The starting design is an antibody Fv modeled against a bacterial ferrous iron transporter FeoA-like domain-containing protein.

Target sequence: MSRLATGEHATILSFGGGRAVQNRLASLGFTPGVHVDMAQNYGFGPLIVTVRGTRVALGRGEAAQIMVRPRAE

Starting design: VH: QVQLVQSGAEVKKPGASVKVSCKASGYTFTQFLIHWVRQAPGQGLEWMGRIAPRDGRTKYAPRLQDRVTMTRDTSTSTVYMELSSLRSEDTAVYYCARNTYPGGMAYWGQGTTVTVSS VL: DVVMTQSPLSLPVTLGQPASISCKSSQSLVDDEGNNYLHWFQQRPGQSPRRLIYKASNRDSGVPDRFSGSGSGTDFTLKISRVEAEDVGVYYCMQSIEDTKTFGQGTRLEIK

Predicted complex (target, then binder):
Amino acid sequence: MSRLATGEHATILSFGGGRAVQNRLASLGFTPGVHVDMAQNYGFGPLIVTVRGTRVALGRGEAAQIMVRPRAE
Amino acid sequence: QVQLVQSGAEVKKPGASVKVSCKASGYTFTQFLIHWVRQAPGQGLEWMGRIAPRDGRTKYAPRLQDRVTMTRDTSTSTVYMELSSLRSEDTAVYYCARNTYPGGMAYWGQGTTVTVSS
Amino acid sequence: DVVMTQSPLSLPVTLGQPASISCKSSQSLVDDEGNNYLHWFQQRPGQSPRRLIYKASNRDSGVPDRFSGSGSGTDFTLKISRVEAEDVGVYYCMQSIEDTKTFGQGTRLEIK
């Protein structure tokens, strides 16, 4: 996820990281199969992602644990 | 304030290559994708591909994949599109365009005319 | 690739009258959240394209409110409620649901 530029969109595939990271991300609405939009990624600092119609702030470390498929099939 | 300024017109012979530049200003260069779109005389718009300036990640239109290369230089906030093995059918105006959130391609360069003739 | 089909390709309109442009996609452009990844562009004679509408129905800043977009899934419409002389040009739809972007063929709007 951390590699998505602002304005890109994707589908969540899987998570890296441990159980605590996965549980936290799931509680924020990040679950496999969910569509996400990158609302803000300057290439540094926190990201803002739209998920389930809500903007969620993520740290870059957290975002790097979210594996996505860009809608590039 | 967002500006995309492209390099000047080019005249090329068939079989040559052309490299068009697009200099971005007025925003954080690494934030947004840059797309390349071309338009042959009297024709519609054809998407050629895009580049992510942060890490150089590219995606090309399948028809052009074997001939197009997109690169960037973050120190000059410039993207490049190179098209090789030129044919007369490649005669077109070439545009760079920047994404926004939400939506695509809100900001466009002025266009670069590339003429391929023998 | 997603094929985008516009109709009509040529649209002569009397000043002050409404205009309507259709765009159809070979695949659905709506996601599971209801977002439609369809955008409209205007290209005036001799100019670069300009985005008018993003995500089917949202006008860009500075776009007159006589322009409106509607539709969902595979069928989309751009409407101009009262055509003005400055509206002459070619209108394109574009899908962004896939990483590979595609445009419709364009609709040339002319004043008759």
């Amino acid at each position: 996820m951390s590699r998505l530029a602002t304005g890109e969109h994707a589908t969540i595939l899987s998570f890296g990281g441990g159980r605590a990271v996965q549980n936290r991300l799931a509680s924020l609405g990040f679950t496999p199969g969910v569509h996400v939009d990158m609302a803000q990624n300057y290439g540094f600092g926190p990201l803002i992602v739209t998920v389930r119609g809500t903007r969620v702030a993520l740290g870059r470390g957290e975002a790097a644990q979210i594996m996505v498929r860009p809608r590039a099939e | 304030q967002v500006q995309l300024v492209q390099s000047g017109a080019e005249v090329k012979k068939p079989g040559a290559s052309v490299k068009v530049s697009c200099k971005a200003s007025g925003y954080t260069f690494t934030q947004f994708l840059i797309h390349w779109v071309r338009q042959a005389p009297g024709q519609g718009l054809e998407w050629m591909g895009r580049i992510a300036p942060r890490d150089g990640r590219t995606k090309y239109a399948p028809r052009l994949q074997d001939r197009v290369t997109m690169t960037r230089d973050t120190s000059t906030s410039t993207v490049y599109m190179e098209l090789s093995s030129l044919r007369s059918e490649d005669t077109a105006v070439y545009y760079c365009a920047r994404n926004t959130y939400p939506g695509g391609m809100a900001y466009w360069g002025q266009g670069t005319t590339v003429t391929v003739s023998s | 690739d997603v094929v985008m089909t516009q109709s009509p390709l040529s649209l002569p309109v009397t000043l002050g009258q409404p205009a309507s442009i259709s765009c159809k996609s070979s695949q659905s452009l709506v996601d599971d959240e209801g977002n439609n990844y369809l955008h409209w562009f205007q290209q005036r004679p001799g100019q670069s394209p300009r985005r008018l509408i993003y995500k089917a129905s949202n006008r860009d800043s500075g776009v007159p409110d006589r322009f409106s977009g509607s539709g969902s899934g595979t069928d989309f419409t751009l409407k101009i409620s009262r055509v003005e002389a400055e509206d002459v040009g070619v209108y394109y739809c574009m899908q962004s649901i896939e990483d590979t972007k595609t445009f419709g063929q364009g609709t040339r709007l002319e004043i008759k």

Residues are numbered sequentially along each chain, not by an antibody scheme, and heavy and light always refer to the binder. All structures and binding effects here are computed predictions, not measurements.

The heavy chain covers the target's N-terminal stretch and a loop around target Y42. Heavy Q31 hydrogen bonds to target T6, heavy D55 and R57 form salt bridges with target R3 and E8 respectively, and heavy Y101 lies across target T6, G7 and D37 to A39. The light chain meets target H9, H35, D37 and R71.

Trial 1 swaps heavy T to Y at position 100. Its predicted effect on affinity is strongly detrimental. The threonine only grazes target T6 and G7, and the tyrosine variant has no reliable pose. There may be too little room here for a ring.

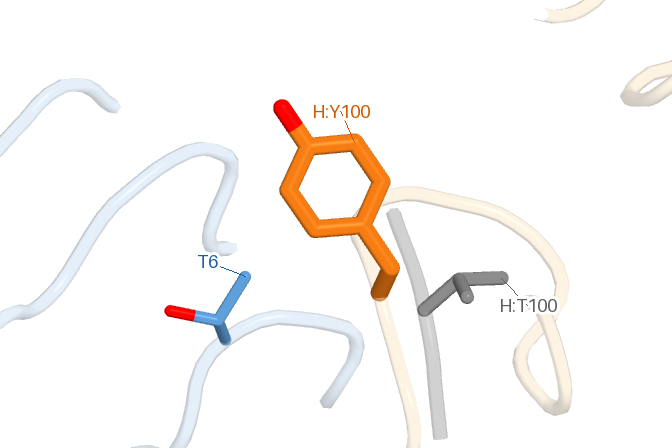
Heavy T to Y at position 100 beside target T6, with the old side chain gray, the new one orange and the target blue. Only one of the repeated predictions is pictured each time, with dashes for its possible hydrogen bonds; a bond that most other predictions lack is treated as absent in the text.

Trial 2 swaps heavy D to S at position 55 and heavy R to Y at position 57. The pair is expected to weaken binding greatly. The original residues complement the charges of target R3 and E8, and heavy R57 also hydrogen bonds to the backbone of target R3. The variant cannot be placed with confidence, but neither neutral replacement could keep a salt bridge.

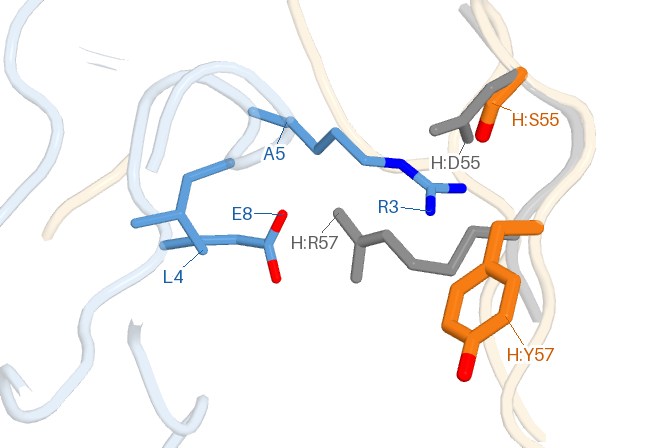
Heavy D to S at position 55 and R to Y at position 57, overlaid on the earlier pose near target R3 and E8.

Trial 3 swaps heavy Q to N at position 31 and light D to P at position 99. Modeling suggests that this loosens binding sharply versus the running best, still the starting design. Heavy Q31 rests against target T6 and Y42, while light D99 sits near the like charge of target E8. No dependable pose emerges, so the cause could be asparagine's shorter reach, proline's rigid backbone, or both.

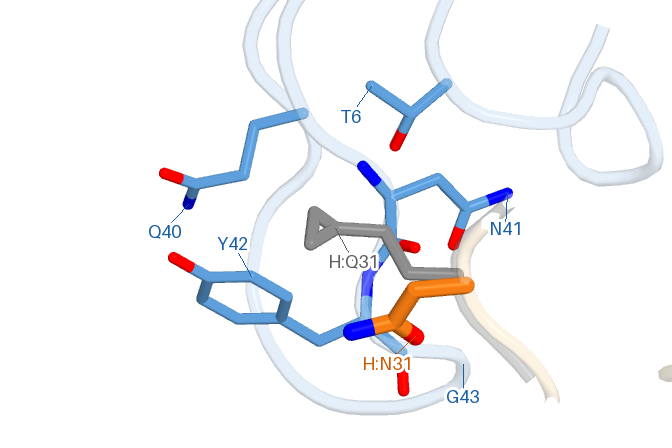
Heavy Q to N at position 31, with target T6 and Q40 to G43.

Trial 4 swaps heavy Q to L at position 31, which is predicted to disfavor binding. The new contacts are uncertain, but leucine has no polar group to replace glutamine's side-chain hydrogen bond with target T6, a plausible cost.

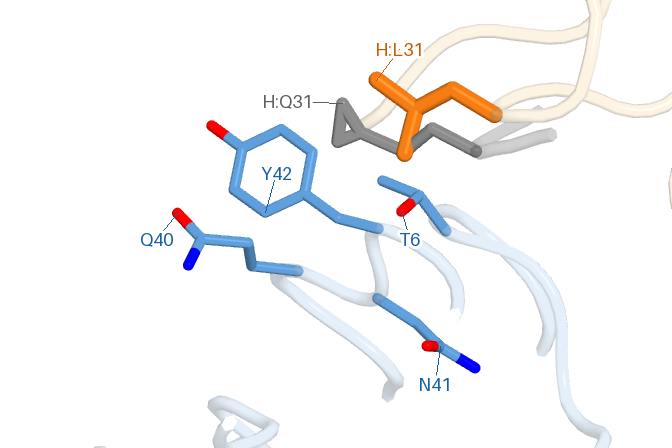
Heavy Q to L at position 31, with target T6, Q40, N41 and Y42.

Trial 5 swaps heavy T to Y at position 100 and heavy Y to W at position 101. The computed effect on affinity is severely detrimental. Heavy Y101 had spread over the target's strands and hydrogen bonded to target T50, whereas the variant finds no convincing pose. Since the swap at position 100 fares very poorly alone, this says little about tryptophan.

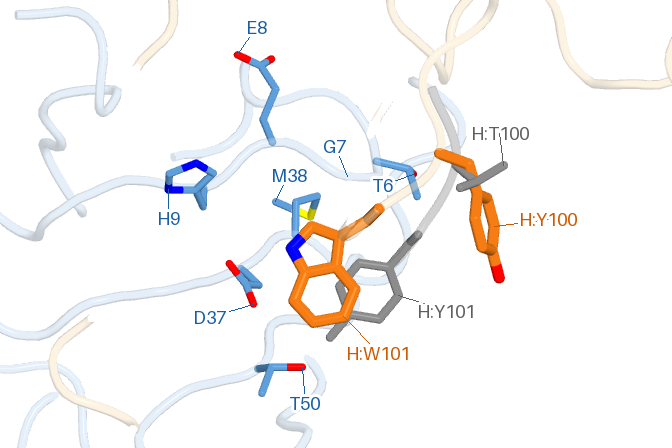
Heavy T to Y at position 100 and Y to W at position 101, overlaid on the earlier pose near target T6, G7, D37 and T50.

Trial 6 swaps heavy D to T at position 55. This is expected to weaken binding substantially. Aspartate pairs with target R3, and with threonine the pose becomes uncertain. Unlike trial 2, this isolates the position and suggests that its negative charge matters.

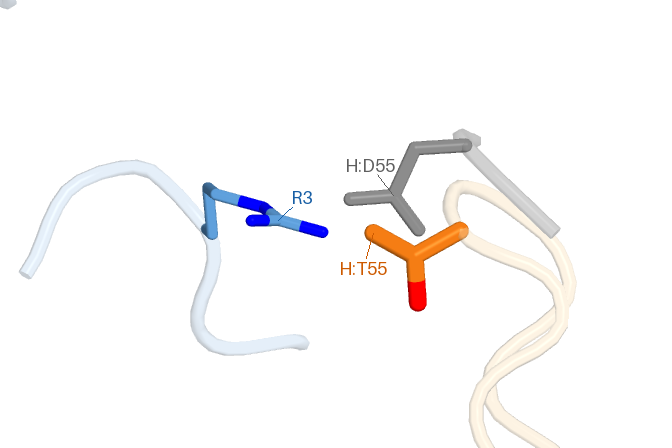
Heavy D to T at position 55, beside target R3.

Trial 7 swaps heavy Q to E at position 31 and light E to R at position 33. The modeled complex suggests tighter binding than the running best. Glutamate, nearly glutamine's shape, keeps the hydrogen bonds to target T6 and adds contact with target N41. Light E33 only skimmed target R52 and G53, but arginine hydrogen bonds to target H35 and forms a salt bridge with target D37.

Elsewhere, heavy T28 gains contact with target F44, while light Y37 and S96 lose hydrogen bonds to target H35 and H9 respectively. The new charge pair is an attractive explanation, though neither swap is tested alone. Both are carried forward.

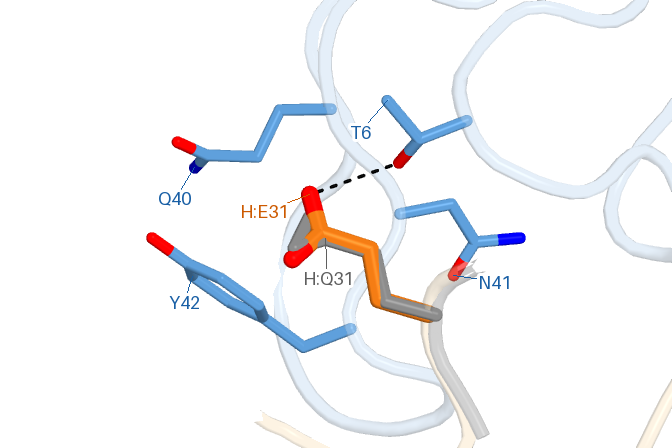
Heavy Q to E at position 31, with target T6, Q40, N41 and Y42.

Trial 8 swaps heavy Y to M at position 101 and light I to F at position 97. Together they are predicted to disfavor binding. In the running best the tyrosine lies against target G7, D37 and A39, while methionine meets target T6 and A39. Light position 97 stays peripheral, and light R33 loses its hydrogen bond to target H35. A flexible chain may cover these strands less well than a flat ring, but the swaps cannot be separated.

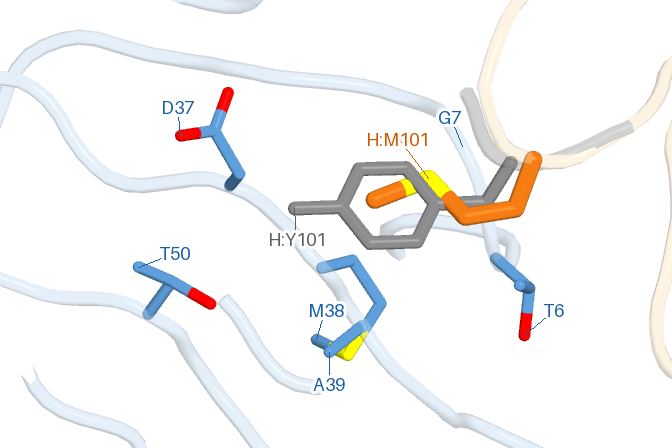
Heavy Y to M at position 101, with target T6, G7, D37 and A39.

Trial 9 swaps heavy E to W at position 31 and light H to N at position 39. The modeled effect on affinity is highly detrimental. Heavy E31 fits against target T6, N41 and Y42, and light H39 has no consistent target contact. With no trustworthy pose for the variant, one can only infer that tryptophan crowds its site or that the light swap disturbs the antibody's own packing.

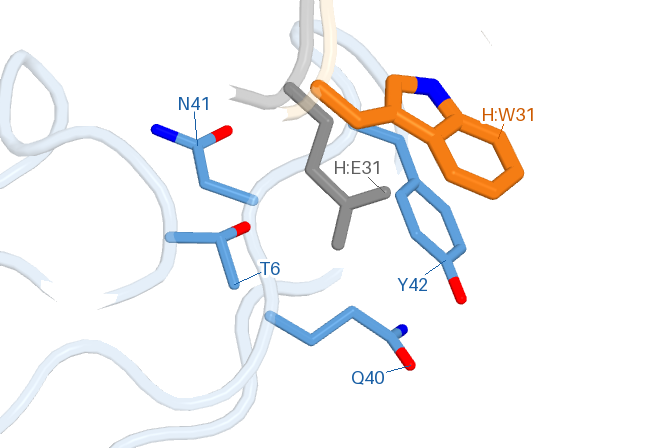
Heavy E to W at position 31, with target T6, Q40, N41 and Y42.

Trial 10 swaps heavy Y to N at position 101, which is expected to weaken binding. Asparagine touches target T6 and G7 and hydrogen bonds to the backbone of target A39, but gives up the ring's contact with target D37. A new hydrogen bond apparently does not repay the lost aromatic surface.

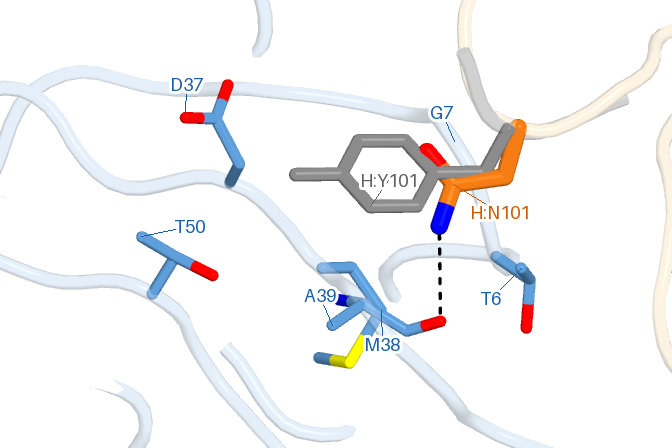
Heavy Y to N at position 101, with target T6, G7, D37 and A39.

Trial 11 swaps heavy R to K at position 57. Modeling suggests much looser binding than the running best. Arginine engages both target E8 and the backbone of target R3, and the lysine variant has no clear placement. Since the charge is unchanged, arginine's reach and broad hydrogen-bonding tip probably matter.

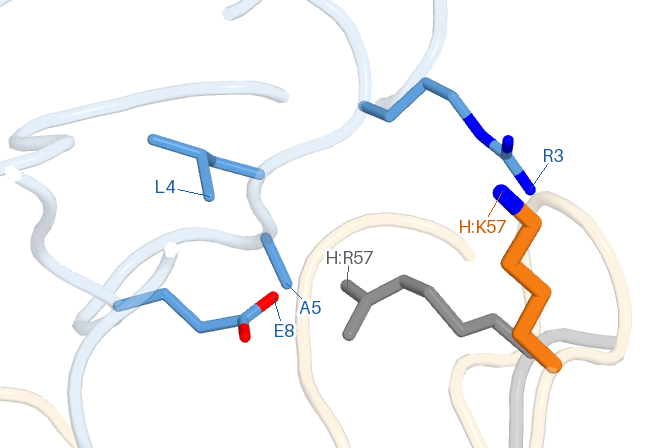
Heavy R to K at position 57, overlaid on the earlier pose near target R3, L4, A5 and E8.

Trial 12 swaps heavy F to I at position 32. This is predicted to disfavor binding strongly. Both side chains lean on target T6, so the contacts do not explain the result. The ring may help to shape its own loop.

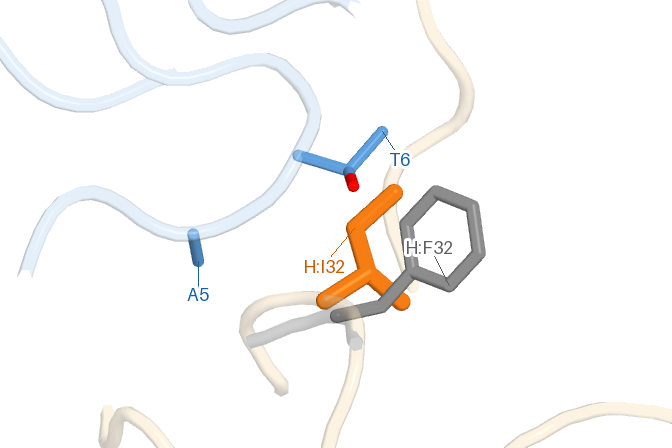
Heavy F to I at position 32, beside target A5 and T6.

Trial 13 swaps heavy G to I at position 104. Its predicted effect on affinity is beneficial. Glycine makes no lasting contact, whereas isoleucine reaches target E73. Light D32 and Y37 also gain hydrogen bonds to target H35 and H9 respectively. Added packing or a less flexible loop could account for the gain, and the swap joins the running best.

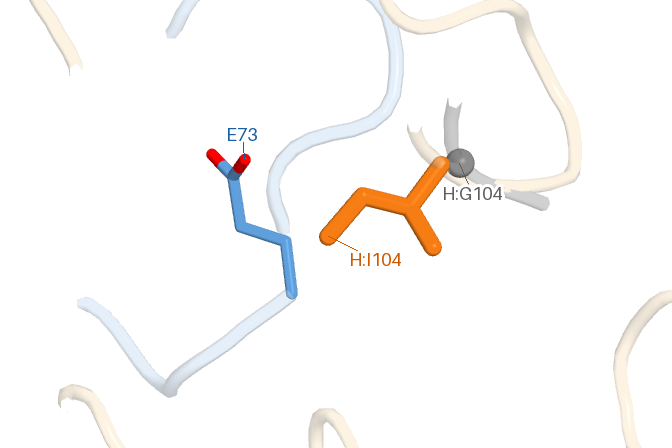
Heavy G to I at position 104, beside target E73.

Trial 14 swaps heavy R to M at position 54 and light D to N at position 99. The pair is expected to improve binding. Heavy R54 sat near the positive charges of target R3 and R60. Methionine keeps the packing against target R3 and G43 and adds target N41, presumably without the repulsion. Light N99 settles against target A72, which aspartate only brushed.

Heavy I104 loses contact with target E73, light D32 its hydrogen bond to target H35, and light Y37 its packing with target H9. Both swaps are kept, and their separate shares are unknown.

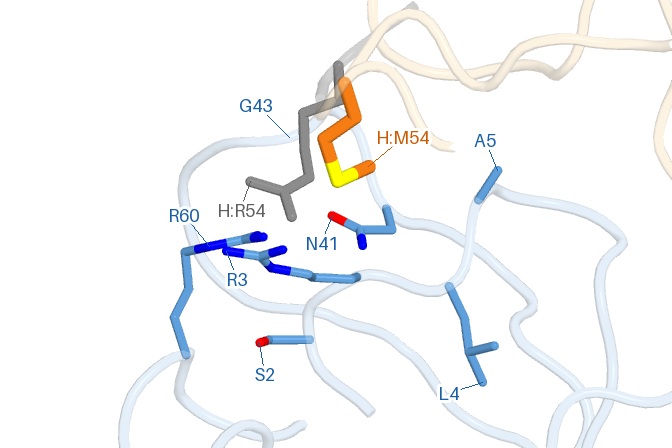
Heavy R to M at position 54, with target R3, N41, G43 and R60.

Trial 15 swaps heavy L to N at position 33 and heavy Y to H at position 101. The modeled complex suggests looser binding than the running best. Asparagine trades leucine's packing against target A5 and E8 for a hydrogen bond to the latter. Histidine keeps tyrosine's contacts and hydrogen bonds to target D37, which loses its salt bridge with light R33. Light Y37 regains target H9, but the additions seem not to offset the losses.

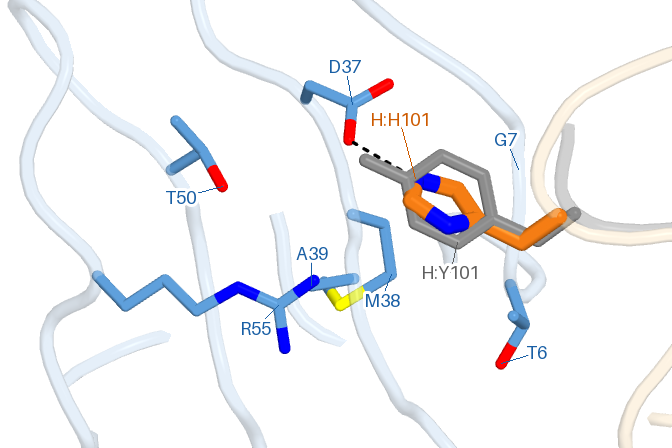
Heavy Y to H at position 101, with target T6, G7, D37 and A39.

The best design overall comes from trial 14 and is predicted to bind far better than the start. It carries heavy E31, M54 and I104 with light R33 and N99.

Final design: VH: QVQLVQSGAEVKKPGASVKVSCKASGYTFTEFLIHWVRQAPGQGLEWMGRIAPMDGRTKYAPRLQDRVTMTRDTSTSTVYMELSSLRSEDTAVYYCARNTYPGIMAYWGQGTTVTVSS VL: DVVMTQSPLSLPVTLGQPASISCKSSQSLVDDRGNNYLHWFQQRPGQSPRRLIYKASNRDSGVPDRFSGSGSGTDFTLKISRVEAEDVGVYYCMQSIENTKTFGQGTRLEIK

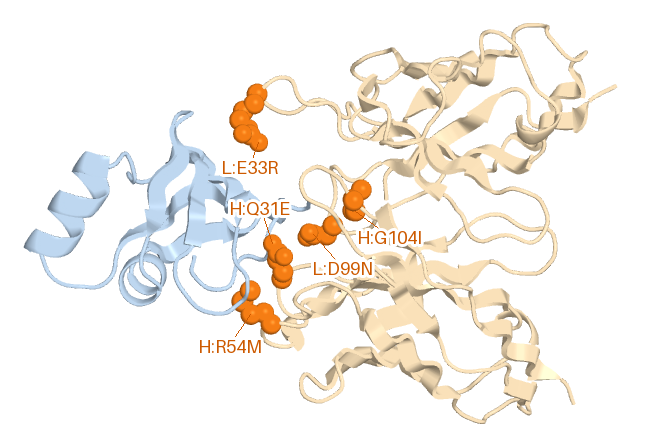
The whole final complex, with the target pale blue, the binder pale orange and side chains that differ from the start as orange spheres.

For this target, the predictions favor a heavy chain matched to the N-terminal stretch: aspartate at 55 for target R3, arginine at 57 for target E8, and glutamate or glutamine at 31 for target T6. They also favor phenylalanine at heavy 32, tyrosine at heavy 101 and isoleucine over glycine at heavy 104.

Paired swaps give less direct support to an uncharged side chain at heavy 54, leucine at heavy 33, asparagine at light 99 and arginine at light 33, facing target H35 and D37. In the final model, light Y37, H39, S96, N99 and K101 hold the target's tail at A72 and E73, and light D32 pairs with target R71.

The predictions argue against a bulky ring at heavy 100, hydrophobic replacements at heavy 31, smaller side chains at heavy 101 and loss of the charge at heavy 55. At heavy 57, even lysine is expected to be a poor substitute.